The target was a DUF222 domain-containing protein from Gordonia.

Target sequence: MTPAELLAYAQQLLRGLGDTTSGNASRLAAVVARQALEACVDERCAAVDAQCDGATMRSRLAILKSLDDRDSADRLASLWNQLSASCHQHAYELSPTVGEVRALCEGVAVALEKCPSG

Starting nanobody, numbered sequentially along the chain: DVQLVESGGGLVQAGGSLRLSCAASGFTVSDANMYWGRQAPGKGREWVSGIWAIYGFPAYASSVKGRFTISRDNAKNTLYLQMNNLKPEDTALYYCAKPKSEDAVLRYSDDPLYWGQGTQVTVSS

The predicted pose of the binder on its target:
């Protein structure tokens, strides 16, 4: 799936829910939105001709900061860190609110404007 | 006084190998992001490879991946580029570079970078 398709699915999971709601839908939406962002980061690394097999997401974000638009790379890194915190889950932890994840999805949507496939 | 001095270039036949060195002074190589770039006659600068200090990982341009290997020797404060299976297209002035700050963007401007005068690599067919 493209980054845009993944993001659309994340947004679909949140449709009709109130911002203060939390539960499986908001946590799943955060997981899918993070996947969209990661796919975008991979596409942008390829676009700057940076071959970095085996690199972690943190390393790929550092490459983009150096080889691409610094401000958009910093935005991607911030979104990735926030989504990673929202995806962290133990059976006894509260899921993020729908409002929190919806806001992150909007940030991802802006970030995807620079993604080649999205 | 940051200085970068490249060496190891020369004339080599296609299929051959060279190892370039970048002797650094004024900073510790392992603490910095370090890059190799090249410029062919009449062409713009092209990034070749980099090694990122914070995570110690290398990256390569697709034109050189699998043939070139970036490395560093912290004891000698030196960056290396091992170039194997050289092609005529690899003919260029090769230079190493260090960003002046963590936030320097290699692709936007050369002003935020320190670089050496370069070492010439010429690959005959």

The structures and binding effects described here, however plausible, were computed rather than measured.

## Mutant 1: Tyr55→Thr/Phe57→Ala

In the binder's CDR2 loop, Tyr55 rested against target Arg58 and Ser59, and Phe57 against Ser59 and Ile63. With both swaps, the predicted hold on the target was weaker. The mutant could not be placed reliably. Removing two rings may have cost packing, but neither swap could be blamed individually.

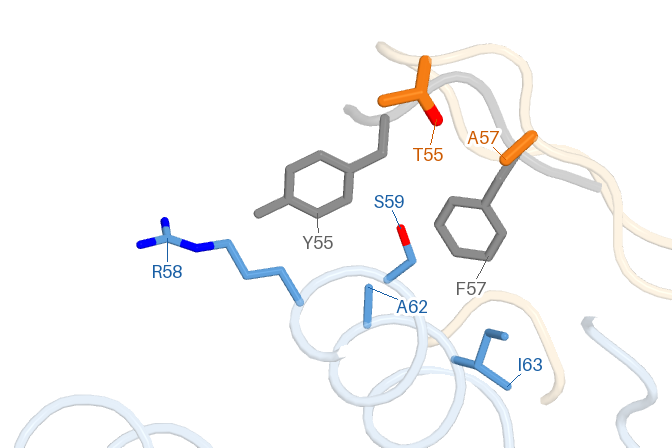
Tyr55→Thr/Phe57→Ala overlaid on the earlier pose, with old side chains gray, new ones orange, and target Arg58, Ser59, Ala62 and Ile63 blue. Dashes in these pictures mark polar contacts in a single prediction; the text follows the consensus of the predictions, so the two can differ.

## Mutant 2: Trp52→Phe

Trp52 in CDR2 covered target Ala62, Ile63, Ser66 and Leu67 and hydrogen-bonded to Ser66. Introducing phenylalanine produced a loss in predicted binding. No dependable pose emerged, but the smaller ring lacks tryptophan's NH donor and probably covered this helical patch less well.

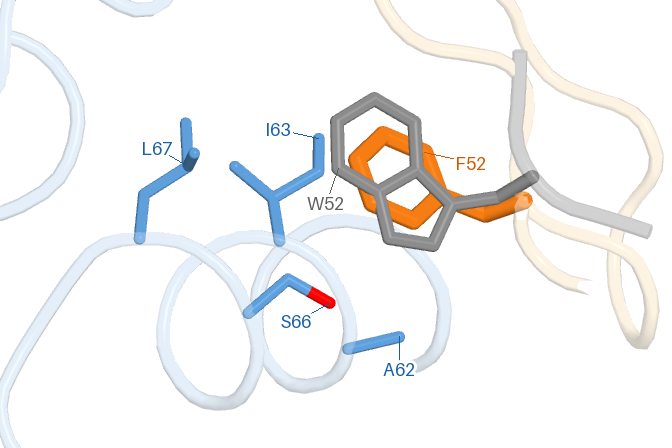
Trp52→Phe beside target Ala62, Ile63, Ser66 and Leu67.

## Mutant 3: Tyr55→Ile

Isoleucine replaced the tyrosine lying against target Arg58 and Ser59. This mutant was expected to bind less avidly than the current lead, still the starting design. Its placement was uncertain, though a purely hydrophobic side chain plausibly suited those polar neighbors poorly.

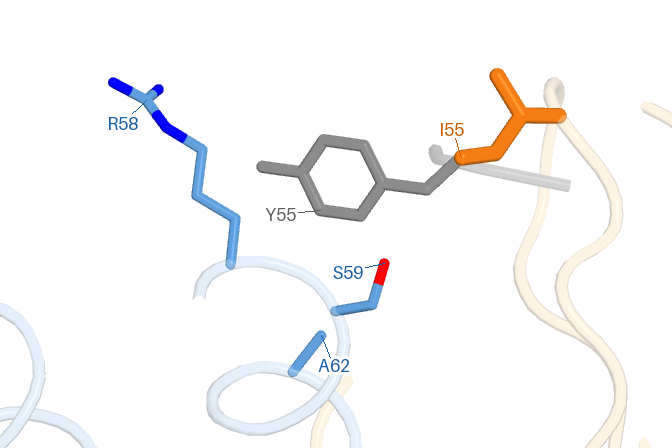
Tyr55→Ile overlaid on the earlier pose near target Arg58, Ser59 and Ala62.

## Mutant 4: Tyr55→Glu

The same tyrosine, beside target Arg58 and Ser59, became glutamate. Predicted binding went up sharply, making this the current lead. Glu55 hydrogen-bonded to target Thr56 and Ser59 and nestled against Thr56. Elsewhere, binder Tyr35 gained packing against target Ser66, while Phe57 left Ser59. A carboxylate likely suited the site because it could accept bonds from hydroxyl groups near a positive arginine.

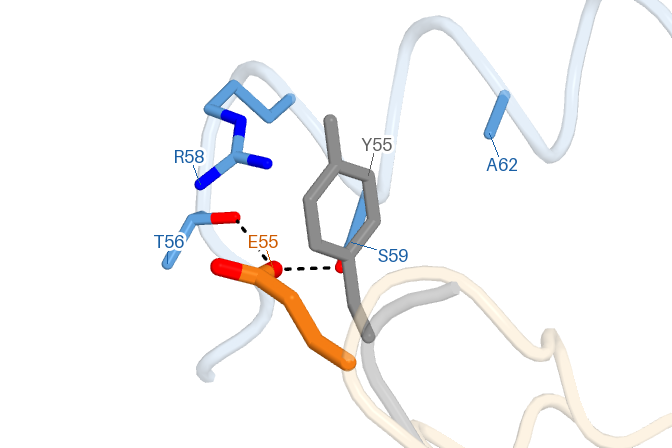
Tyr55→Glu with target Thr56, Arg58, Ser59 and Ala62.

## Mutant 5: Glu55→Met/Ala59→Gly

Glu55 bonded to target Thr56 and Ser59, while Ala59, also in CDR2, grazed Gln51, Cys52 and Ile63. In the double mutant, the modelled hold was far weaker. No trustworthy pose was found. Methionine probably forfeited the carboxylate's bonds, and glycine may have loosened the backbone, but their effects were not separated.

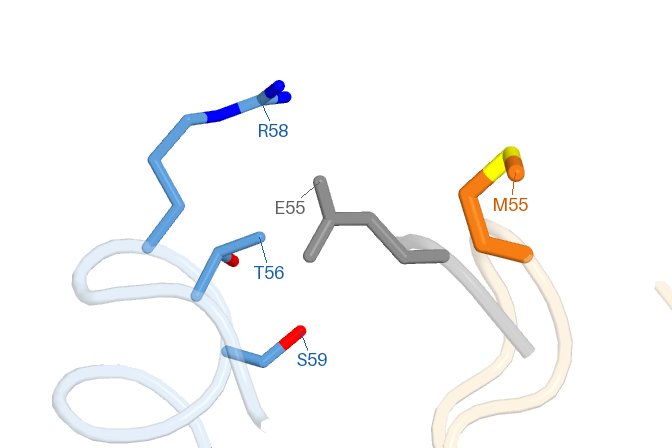
Glu55→Met overlaid on the earlier pose near target Thr56, Arg58 and Ser59.

## Mutant 6: Ile54→Tyr/Ala59→Met

Ile54 in CDR2 leaned on target Arg58, and Ala59 sat at the edge of Gln51, Cys52 and Ile63. Together, the swaps produced a large loss in computed binding. The binding geometry was unresolved; either bulkier residue might have crowded the interface.

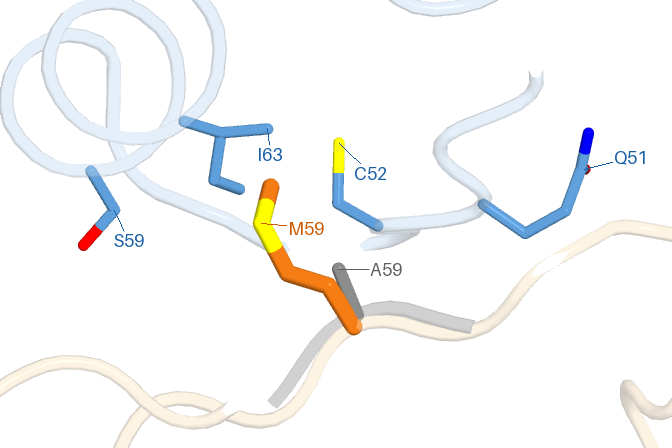
Ala59→Met overlaid on the earlier pose near target Gln51, Cys52, Ser59 and Ile63.

## Mutant 7: Tyr108→Glu

Tyr108 in CDR3 only brushed target Asp68 and Asp69. The glutamate mutant was predicted to bind more avidly and became the current lead, keeping Glu55. Glu108 made no lasting target contact, and an acid near two aspartates would ordinarily be unfavorable, so the contacts did not explain the gain.

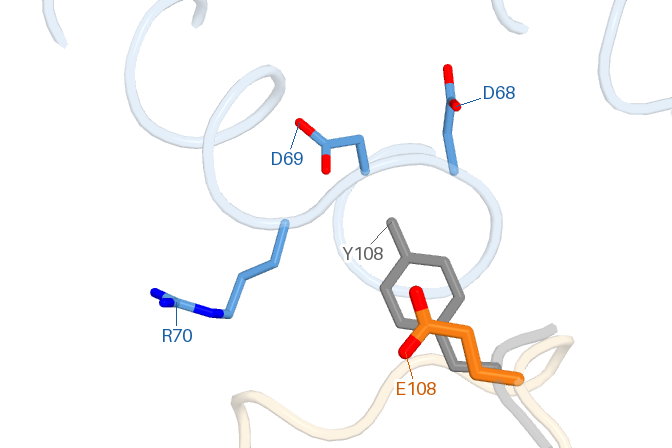
Tyr108→Glu near target Asp68, Asp69 and Arg70.

## Mutant 8: Tyr35→Gly

Tyr35 in CDR1 pressed against target Ser66 and hydrogen-bonded to it. With glycine there, predicted binding fell steeply. Gly35 kept no steady contact, binder Trp47 lost its bond to the target's Asp49 backbone, and binder Leu106 lost its packing against Leu67. The tyrosine therefore seemed to brace the wider interface.

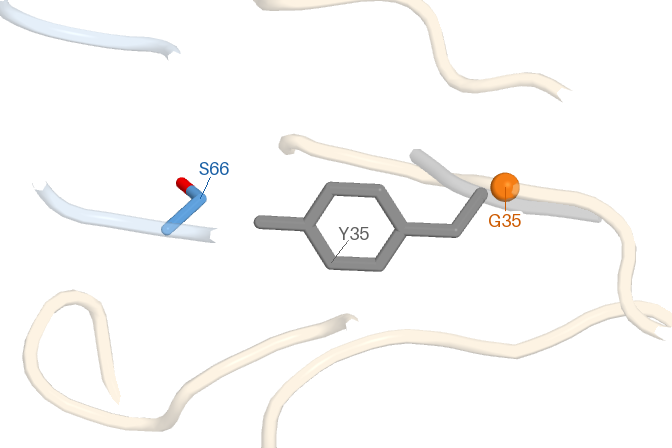
Tyr35→Gly beside target Ser66.

## Mutant 9: Ile54→Gly

This swap removed the side chain resting on target Arg58. The binder's computed hold was weaker. Binder Gly54 had no stable partner, and Glu55 lost its bond and packing with target Thr56, although binder Asn33 gained a bond to Ser66. Isoleucine may have helped position its neighbor Glu55.

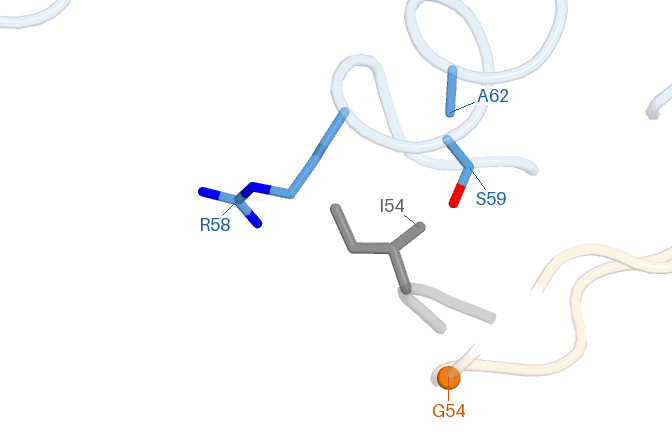
Ile54→Gly with target Arg58, Ser59 and Ala62.

## Mutant 10: Ile54→Thr

Threonine, branched but smaller and polar, replaced the isoleucine against target Arg58. It produced a loss in predicted binding. The contact survived, so the difference may have lain in how much nonpolar surface met the arginine's carbon chain.

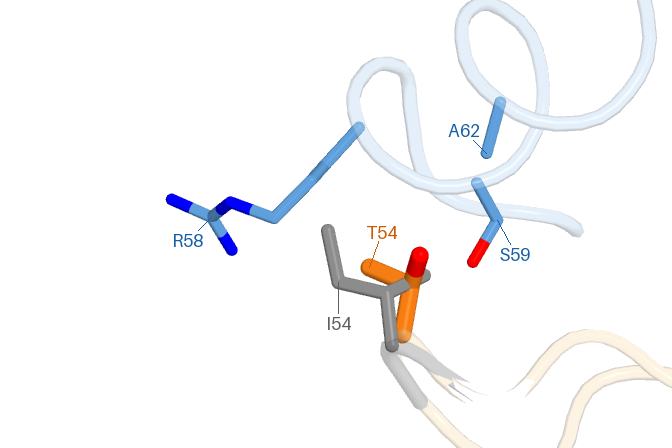
Ile54→Thr with target Arg58, Ser59 and Ala62.

## Mutant 11: Pro58→Thr

The binder's Pro58, in CDR2, skimmed target Gln51 and Cys52. The mutant was expected to bind less avidly than the current lead. Thr58 stayed equally peripheral, but binder Trp52 lost packing and a backbone bond with Ala62, and Glu55 lost its bond to Thr56. Binder Phe57 gained contact with Ala62 and Ile63, and Val105 with Asp68. Removing the rigid proline apparently let the loop rearrange unfavorably.

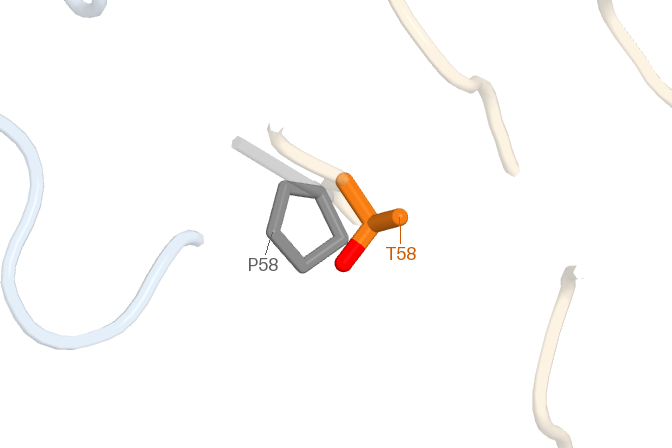
Pro58→Thr, with no target residue close enough to draw.

## Mutant 12: Asp103→Gly

Asp103 in CDR3 formed salt bridges with the target's Lys65 and Arg70 and lay against Arg70. With glycine, predicted binding stayed about flat, and the swap was not kept. Gly103 hydrogen-bonded to Arg70 through its backbone. That bond may have compensated, or the salt bridges may have contributed little, as is common in water-exposed sites.

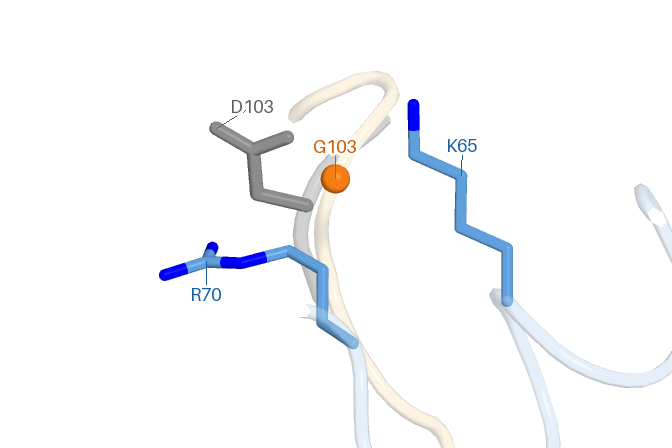
Asp103→Gly beside target Lys65 and Arg70.

## Mutant 13: Phe57→Ala/Pro58→Thr

In the current lead, Phe57 lay against the target's Cys52, Gly54 and Ala55, while Pro58 skimmed Gln51 and Cys52. The double mutant's predicted hold was stronger, and both swaps were carried forward. Ala57 and Thr58 touched the target only lightly, but Glu55 gained a salt bridge with target Arg58, and binder Ala59 settled onto Ile63.

Since Pro58→Thr alone had fared worse, removing the ring probably let the altered loop seat better. Phe57→Ala was never tested alone and had been part of an unfavorable pair in mutant 1, so its benefit may have depended on its neighbors.

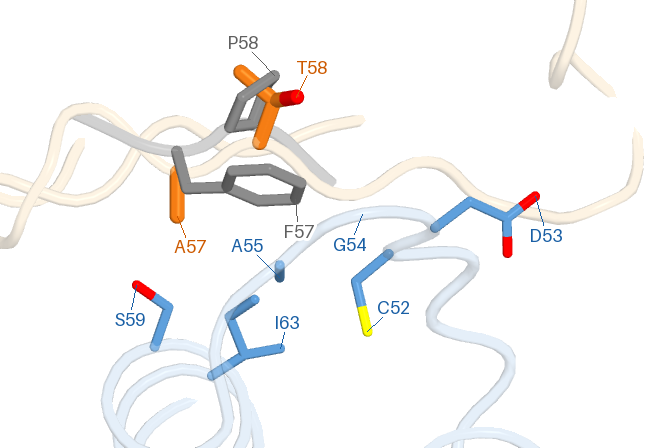
Phe57→Ala/Pro58→Thr with target Cys52 through Ala55, Ser59 and Ile63.

## Mutant 14: Ile54→Leu

Ile54, still against target Arg58, became its isomer leucine. This produced essentially no change in computed binding, and isoleucine stayed. Leu54 kept the contact, suggesting that hydrophobic size mattered more than branching.

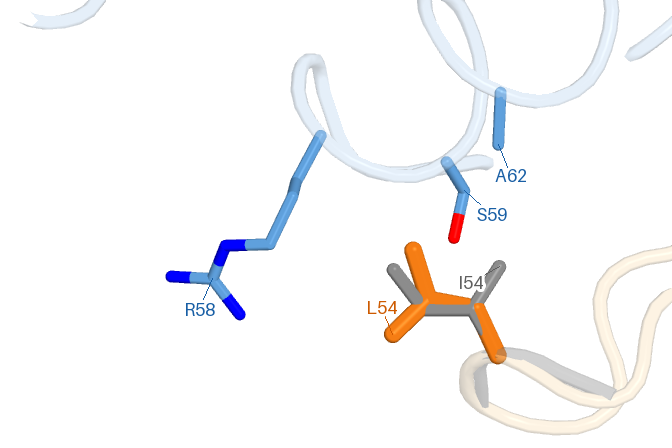
Ile54→Leu with target Arg58, Ser59 and Ala62.

## Mutant 15: Ala59→Val/Leu106→Ile

Ala59 sat on target Ile63, while Leu106 in CDR3 met Leu67 and shared a backbone-to-backbone hydrogen bond with Ser66. The mutant was predicted to bind less avidly than the current lead. Ile106 preserved those contacts, and Val59 reached target Ala50 and Cys52 as well as Ile63, but binder Trp47 lost contact with Ala50. Valine may have displaced it, although neither swap was isolated.

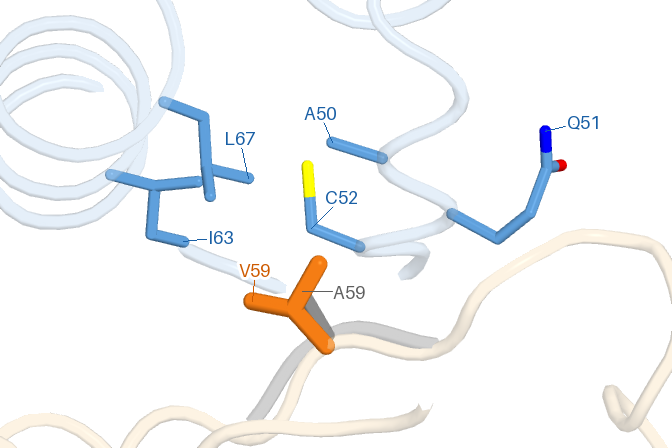
Ala59→Val among target Ala50, Gln51, Cys52, Ile63 and Leu67.

## Mutant 16: Ala59→Ile

Isoleucine replaced the alanine resting on target Ile63. Predicted binding dropped sharply. No reliable pose was obtained, but the likeliest reading was that the space fitted a methyl group and little more, consistent with the valine and methionine mutants.

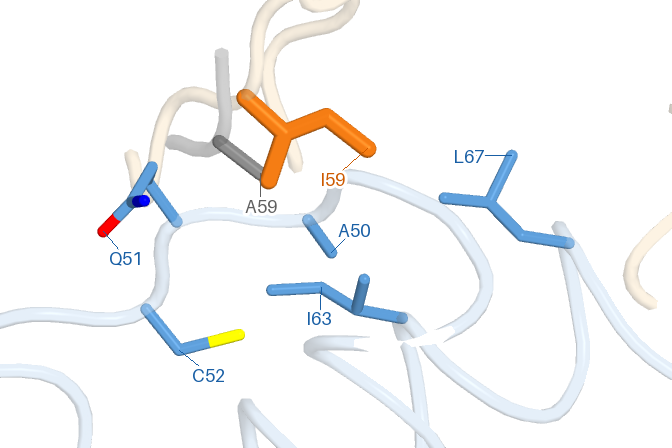
Ala59→Ile overlaid on the earlier pose near target Ala50, Gln51, Cys52, Ile63 and Leu67.

## What the predictions favored

The best design was mutant 13, carrying Tyr55→Glu/Phe57→Ala/Pro58→Thr/Tyr108→Glu. Its predicted binding was far better than the start's, and its interface was modelled with moderate confidence.

Final sequence: DVQLVESGGGLVQAGGSLRLSCAASGFTVSDANMYWGRQAPGKGREWVSGIWAIEGATAYASSVKGRFTISRDNAKNTLYLQMNNLKPEDTALYYCAKPKSEDAVLRESDDPLYWGQGTQVTVSS

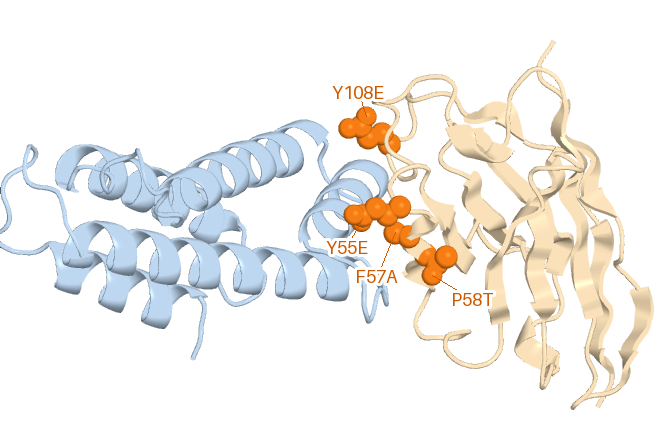
The final complex, with the target pale blue, the binder pale orange and the changed side chains as orange spheres.

The predictions favored large, hydrogen-bonding aromatics, Tyr35 and Trp52, against the target helix around Ser66, with Leu106 alongside. Binder framework residues Trp47, Tyr60 and Ser62 held the target's Asp49–Gln51 loop, though they were never varied. At the polar patch of target Thr56, Arg58 and Ser59, the models preferred glutamate at binder position 55, supported by isoleucine or leucine at 54.

They also favored a small alanine at binder position 59, threonine at 58 only together with alanine at 57, and, for unclear reasons, glutamate at 108. The salt bridges of Asp103 appeared dispensable. The changes to avoid, by these predictions, were shrinking Tyr35 or Trp52, putting a hydrophobic residue at 55, making 54 small or polar, and adding bulk at 59.